The target is a bromodomain-containing protein from Soboliphyme baturini: MVVRPRTEFLLNVVDSLAKKDDLNVFAQPVLEQEVPGYHRIIKKPIDLAAMREKILNFECRSLVSLEQDFMLMISNCLKFNRKNPYYYKYGLRMKEEVGLFC

The starting binder is a nanobody (VHH): QVQLQESGGGLVQAGGSLRLSCAASGSISSFNVAGWYRQAPGKQRELVAAIISPRTILYANSVKGRFTISRDNAANTVYLQMNSLKPEDTAVYYCNVARLLRAANQEDYWGQGTQVTVSS

Modelled complex:
């Protein structure tokens, strides 16, 4: 498969985000059987693996679109975990450390 | 299962220092979070400090610059160094270790607490 320059660029951005997620909290989707009730509260789930798939399928074709997915990912974490200081602070640290998208 | 036991609390004059220790009954190296909470009479329990990986350390605004959290995985122990203590730091202090999993899934354990009393 030939990877287009824009696709490669966007995948590299996701890889940079993944390096900031050193505990892999955002690496894979939240599974309902592992966290019952998650999808009742979070209507638009998104994770780093899904961001990669959207780039590879040409569903995400711009940095602006990727920024929107990143902000949604963080917003979901903060919404679901608003009373859990560990996830909340981890999510805020993730957002701050990346800097450019916020 | 791990059991946590705090020690090092007590009575201290304002401006003084205390070092809290939290000894675990087993290995804590698999827990990516270690933290300290406190609860004063009539108040809700609040986070004081946490280590969420080597790179993320959090402090409550009221203790920044005065308190230092650390952990020693080889000793299965979490510490809280408390300097420049104030009467408003009076509370029961609780140790916590946790494992953050996917964005919403958490496993954690709590100690029994140790009293810190700071006299004016």

Residues are numbered sequentially along each chain, not by an antibody scheme. The site combines target loop residues, including D22, L23, V25, V30 and V35, with helical ones such as F80, Y86, Y87, K89 and R93. Target Y86 is surrounded by binder V33, Y37, A50, I52, N96, A98 and L100. The binder's CDR2 faces a charged patch, while CDR3 reaches toward target V35 and F80.

Each step makes one or more swaps in the parent sequence, the best design so far. All structures and outcomes come from computational prediction, and none from an experiment.

Step 1 pairs N32→T in CDR1 with L100→K in CDR3. Both old residues touch target L23, and the leucine also lies against target Y86 and Y87. The pair scores far below the parent sequence, and the binder can no longer be placed reliably. Burying a charged lysine among nonpolar and aromatic side chains is probably costly, but either swap could be responsible.

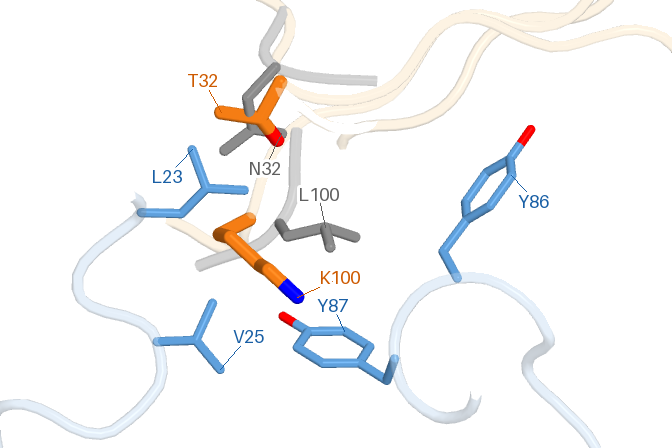
L100→K and N32→T laid onto the parent's pose, with old side chains in gray, new ones in orange and target L23, V25, Y86 and Y87 in blue. Only one of the repeated predictions is pictured each time, with dashes for its possible hydrogen bonds; the discussion ignores those that don't recur across predictions.

Step 2 combines N32→M with S53→N in CDR2. Binder N32 rests on target L23, which S53 only grazes. The result is computed to be strongly unfavorable. With no trustworthy pose to inspect, the damage cannot be traced to a contact or to one swap.

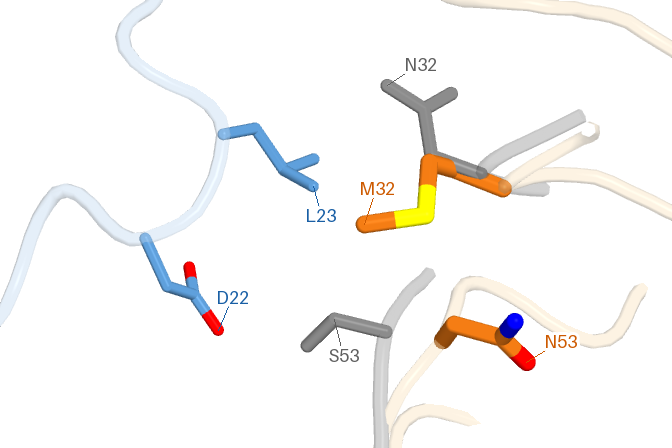
N32→M and S53→N beside target D22 and L23.

Step 3 makes N32→I alone, again changing the residue that meets target L23. It comes out far behind in the prediction, and the pose is once more uncertain. Isoleucine might seem a natural partner for leucine, but the asparagine's shape or polar amide may be needed to organize CDR1.

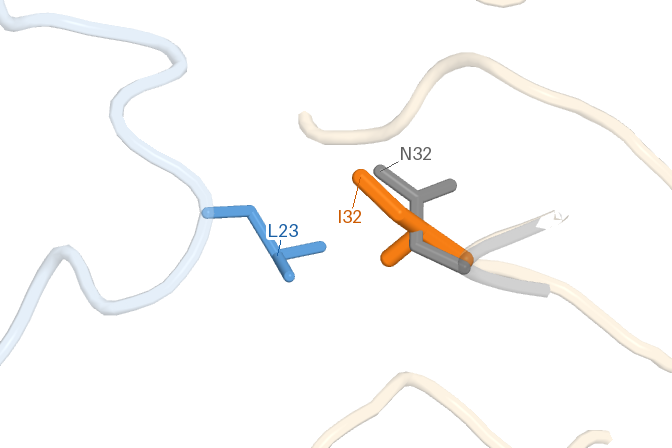
N32→I laid onto the parent's pose, next to target L23.

Step 4, S53→G, removes the CDR2 side chain that brushes target L23. The swap is predicted to improve binding and enters the parent sequence. Glycine itself hardly meets the target, but neighboring binder I52 gains contact with target K89, while binder R102 loses its salt bridge to target E34. Glycine allows backbone angles that other residues resist, so it may let CDR2 settle more comfortably.

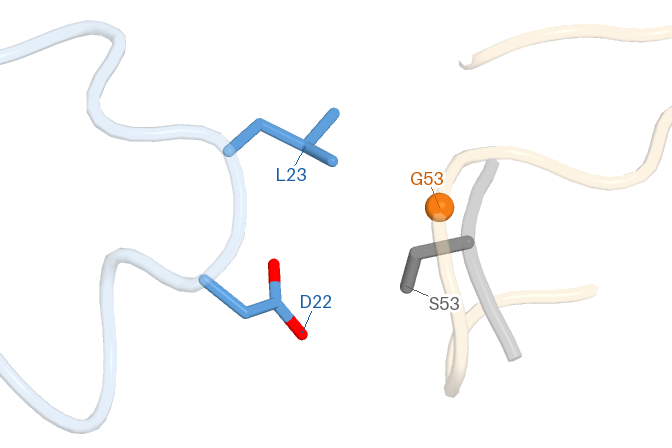
S53→G near target D22 and L23.

Step 5 joins R55→H in CDR2 with A98→L in CDR3. The arginine hydrogen-bonds to the backbone of target K20 and forms salt bridges with target D22 and E97, close to the like charge of target R93. The alanine touches target Y86. This variant scores far below the parent sequence. H55 makes only a hydrogen bond to target D22, and L98 still meets the tyrosine. Lost charge pairing or crowding around that ring could contribute, and the step does not separate them.

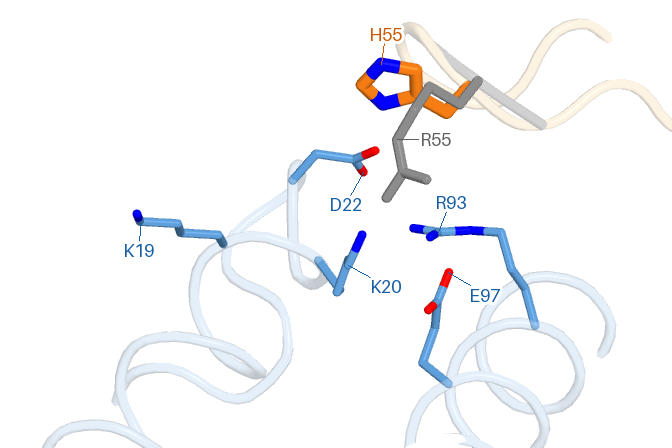
R55→H among target K19, K20, D22, R93 and E97.

Step 6 is D108→F, at a CDR3 position in marginal contact with target Y86. It is computed to be unfavorable. The phenylalanine finds no stable partner, and despite some gains elsewhere, binder A104 loses touch with target V35 and Y38. The swap may shift the loop while adding no useful surface of its own.

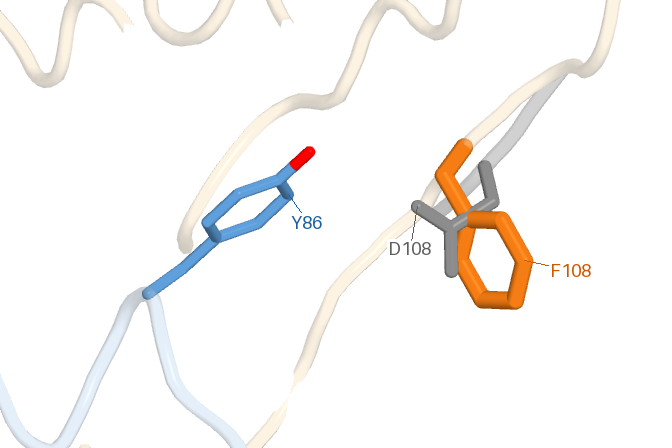
D108→F with target Y86.

Step 7, A104→Q, changes a CDR3 alanine nestled against target V35, Y38 and F80. The prediction puts it behind the parent sequence. Of those partners glutamine keeps only F80, and binder A103 loses its backbone hydrogen bond to target V25. A flexible polar side chain seems poorly matched to this largely nonpolar recess.

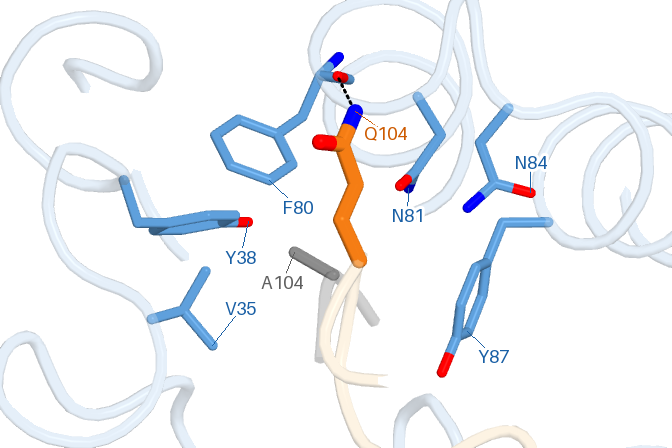
A104→Q with target V35, Y38, F80, N81, N84 and Y87.

Step 8 makes Q106→R in CDR3, where the glutamine hydrogen-bonds to target N84. The swap is predicted to impair binding. Yet arginine keeps that bond and adds packing against target N84, Y86 and Y87, so the contacts do not explain the result. The salt bridge from binder R102 to target E34 also returns, as it does in steps 5 to 7, without rescuing any of these variants.

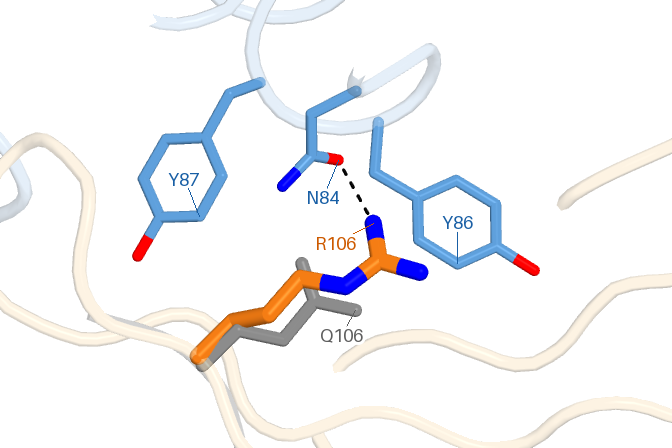
Q106→R beside target N84, Y86 and Y87.

Step 9 brings together P54→T in CDR2 and R102→N in CDR3. The proline leans on target D22, while the arginine touches target Q28 and hydrogen-bonds to the backbone of target P29. The pair comes out far ahead in the prediction, and both swaps are carried forward.

T54 now hydrogen-bonds to target D22 through both backbone and side chain, offering an NH and a hydroxyl that proline lacks. The backbone of N102 bonds to target Y87, taking over from binder L101, and binder A103 gains contact with target F26. Better pairing with the aspartate and a reseated CDR3 are both plausible causes, though neither swap is tested alone.

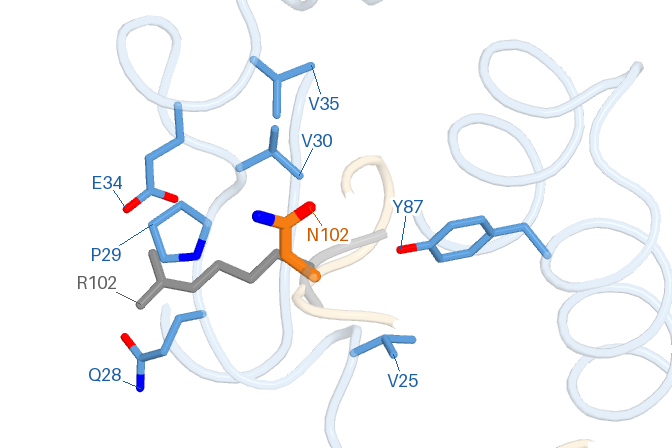
R102→N with target V25, Q28, P29, V30, E34, V35 and Y87.

Step 10, I57→F, enlarges a CDR2 residue that only skims target K89. It scores about level with the parent sequence and is not kept. The ring is just as peripheral as the isoleucine. Binder T54 loses its hydrogen bonds to target D22 at no evident cost, a reason not to credit those bonds with the whole gain in step 9.

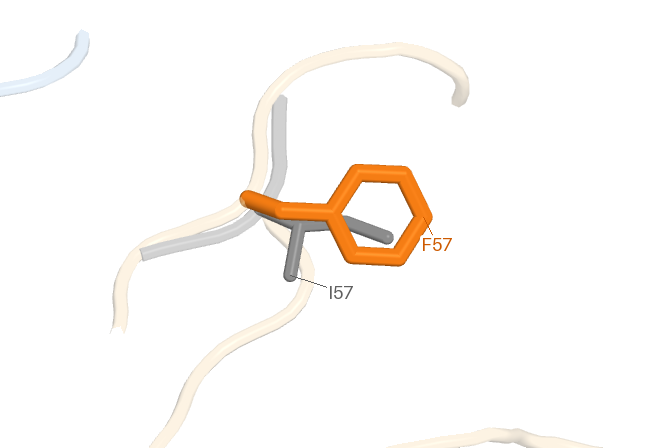
I57→F, with no target residue near enough to draw.

Step 11 couples N32→Y with A104→L. The asparagine sits against target L23, and the alanine now contacts target V30, V35, Y38 and F80. The combination is computed to be strongly unfavorable and yields no dependable pose. This resembles the earlier variants lacking N32, although the leucine may share the blame.

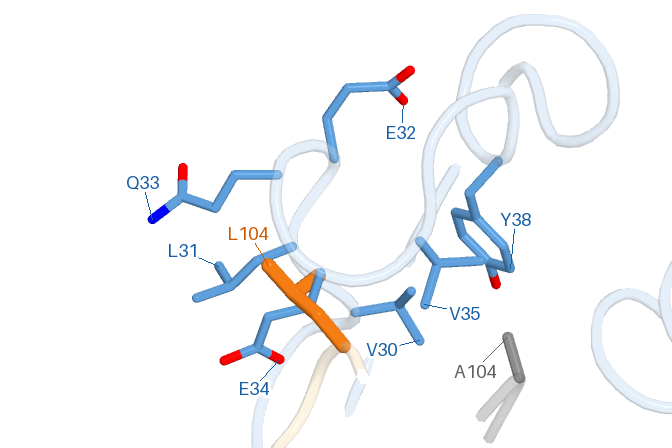
A104→L laid onto the parent's pose, with target V30 through V35 and Y38.

Step 12 is I52→T, at a CDR2 residue lying against target Y86, K89 and Y90. It scores below the parent sequence. Threonine gives up that packing and merely grazes target L23, and binder Y37 loses its hydrogen bond to target Y86. The larger, nonpolar isoleucine probably fills space that helps hold the surrounding contacts in register.

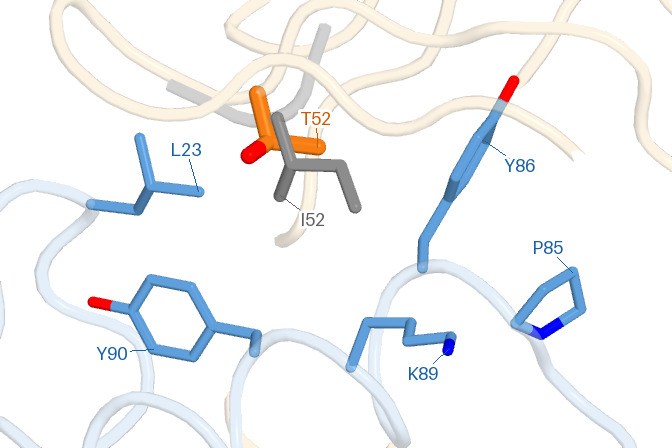
I52→T among target L23, P85, Y86, K89 and Y90.

Step 13, I57→V, trims the side chain at the edge of target K89. The prediction is essentially unchanged, and the parent sequence keeps isoleucine. Valine also scarcely reaches the lysine. With larger and smaller residues both neutral, this position appears to contribute little to the interface.

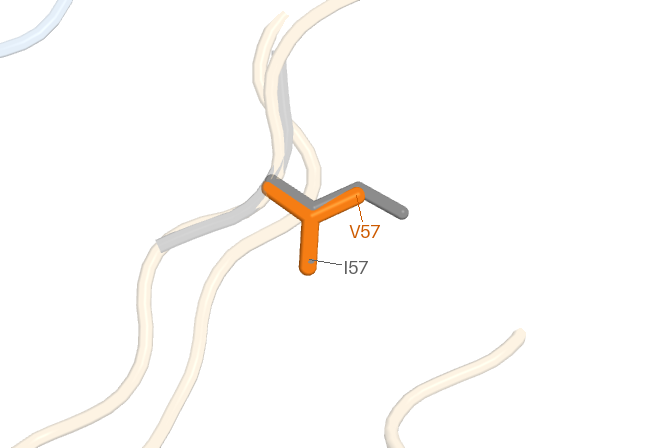
I57→V, with no target residue within drawing range.

Step 14 makes L100→V, where the CDR3 leucine spans target L23, Y86 and Y87. This swap is predicted to impair binding. Valine retains the other contacts but no longer reaches Y86. Being hydrophobic seems insufficient here, as the side chain probably needs leucine's length to touch both tyrosines.

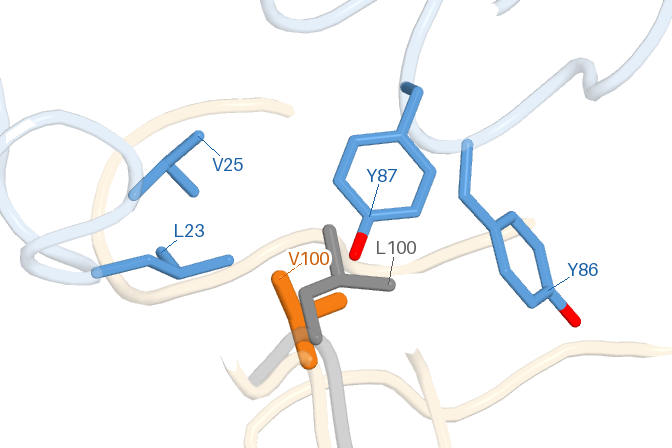
L100→V with target L23, V25, Y86 and Y87.

Step 15 is N105→K in CDR3. The asparagine touches target V35, and its backbone hydrogen-bonds to target Y87. The swap is computed to be favorable and joins the parent sequence. Lysine keeps the backbone bond, loses the valine contact and forms nothing new, so the contacts leave the gain unexplained. Longer-range attraction to target E34 is conceivable, but no salt bridge appears.

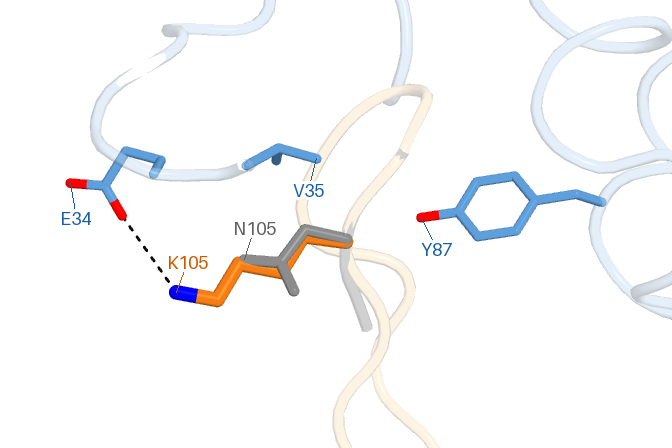
N105→K near target E34, V35 and Y87.

Step 16 combines R55→Q and L58→D in CDR2. The arginine engages target K20, pairs with target E97 and lies near target R93, while the leucine rests on target P85 and K89. The variant roughly ties with the parent sequence in the prediction and is set aside. Q55 contacts target D22 and hydrogen-bonds to target R93, and D58 forms a salt bridge with target K89 but leaves the proline. The new polar contacts and the relief of charge repulsion may offset what is lost.

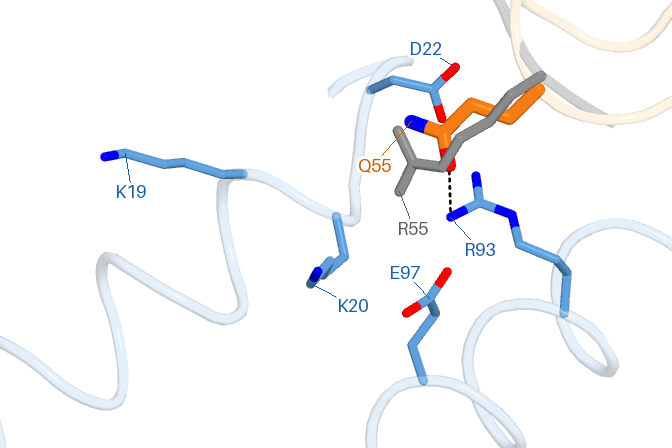
R55→Q among target K19, K20, D22, R93 and E97.

Step 17 pairs T56→I in CDR2 with A104→L. The threonine touches target K89 and hydrogen-bonds to target R93, and the alanine sits among target V30, V35, Y38 and F80. Together they come out behind in the prediction. I56 lies against target K89, Y90 and R93 but cannot make the hydroxyl's bond, and binder T54 loses its bonds to target D22. L104 exchanges target V35 for Y87. Added packing may fail to repay the lost polar contacts, though either swap could be at fault.

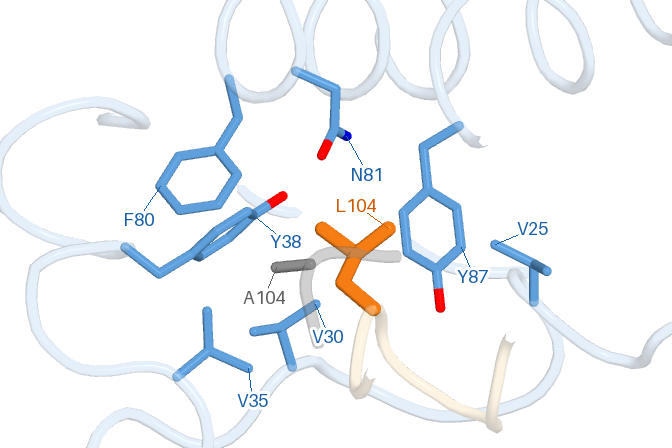
A104→L with target V25, V30, V35, Y38, F80, N81 and Y87.

Step 18 makes R55→Y and A104→Y, replacing the arginine that links target K20 and E97 and the alanine that meets target V30, V35, Y38 and F80. The computed effect is about neutral, so the parent sequence stands. Y55 lies along target K20, D22 and R93 without a salt bridge, and Y104 contacts target V25, F80, N81 and Y87. The recess can apparently accept a large ring through different contacts, although one swap might be masking the other's cost.

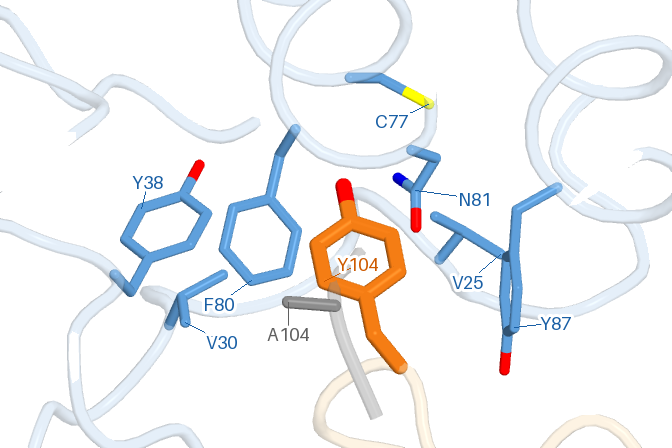
A104→Y with target V25, V30, Y38, C77, F80, N81 and Y87.

The best design overall carries S53→G, P54→T, R102→N and N105→K. It scores far above the starting nanobody, and its interface is predicted with confidence.

Its sequence is: QVQLQESGGGLVQAGGSLRLSCAASGSISSFNVAGWYRQAPGKQRELVAAIIGTRTILYANSVKGRFTISRDNAANTVYLQMNSLKPEDTAVYYCNVARLLNAAKQEDYWGQGTQVTVSS

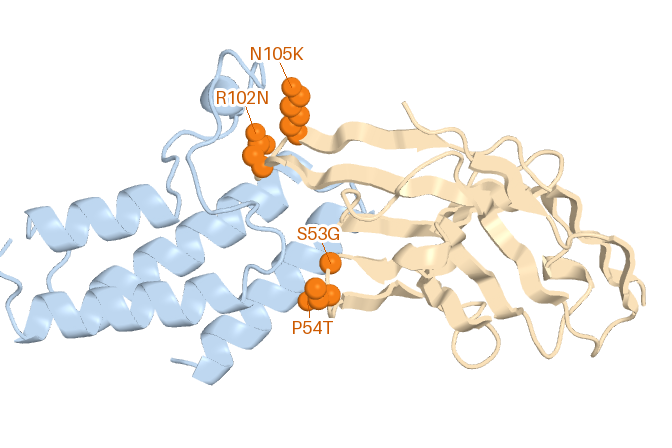
The whole final complex, with the target in pale blue, the binder in pale orange and the side chains that differ from the start as orange spheres.

Against this target, the predictions favor a binder that encloses target Y86, with hydrogen bonds from binder Y37 and N96 and nonpolar side chains of sufficient reach at I52 and L100. Shortening either of the last two is unfavorable. They also favor keeping binder N32 against target L23: every variant that replaces it loses a reliable pose, though only isoleucine is tested alone.

In CDR2, the favored arrangement has glycine at 53 and threonines at 54 and 56, whose hydroxyls meet target D22 and R93. Binder position 57 is indifferent to the swaps tried, and 55 accepts glutamine or tyrosine in the combinations tested. In CDR3, the predictions favor N102 and K105, whose backbones bond to target Y87, along with Q106 against target N84. Alanine suffices at binder position 104, where glutamine is unfavorable and no variant with a larger residue comes out ahead.

Other changes to avoid are arginine at binder position 106, phenylalanine at 108, and histidine at 55 together with leucine at 98. Extra contacts or an extra salt bridge do not by themselves improve predicted binding. The gains here come from loop swaps that leave the packing around target Y86 and Y87 in place.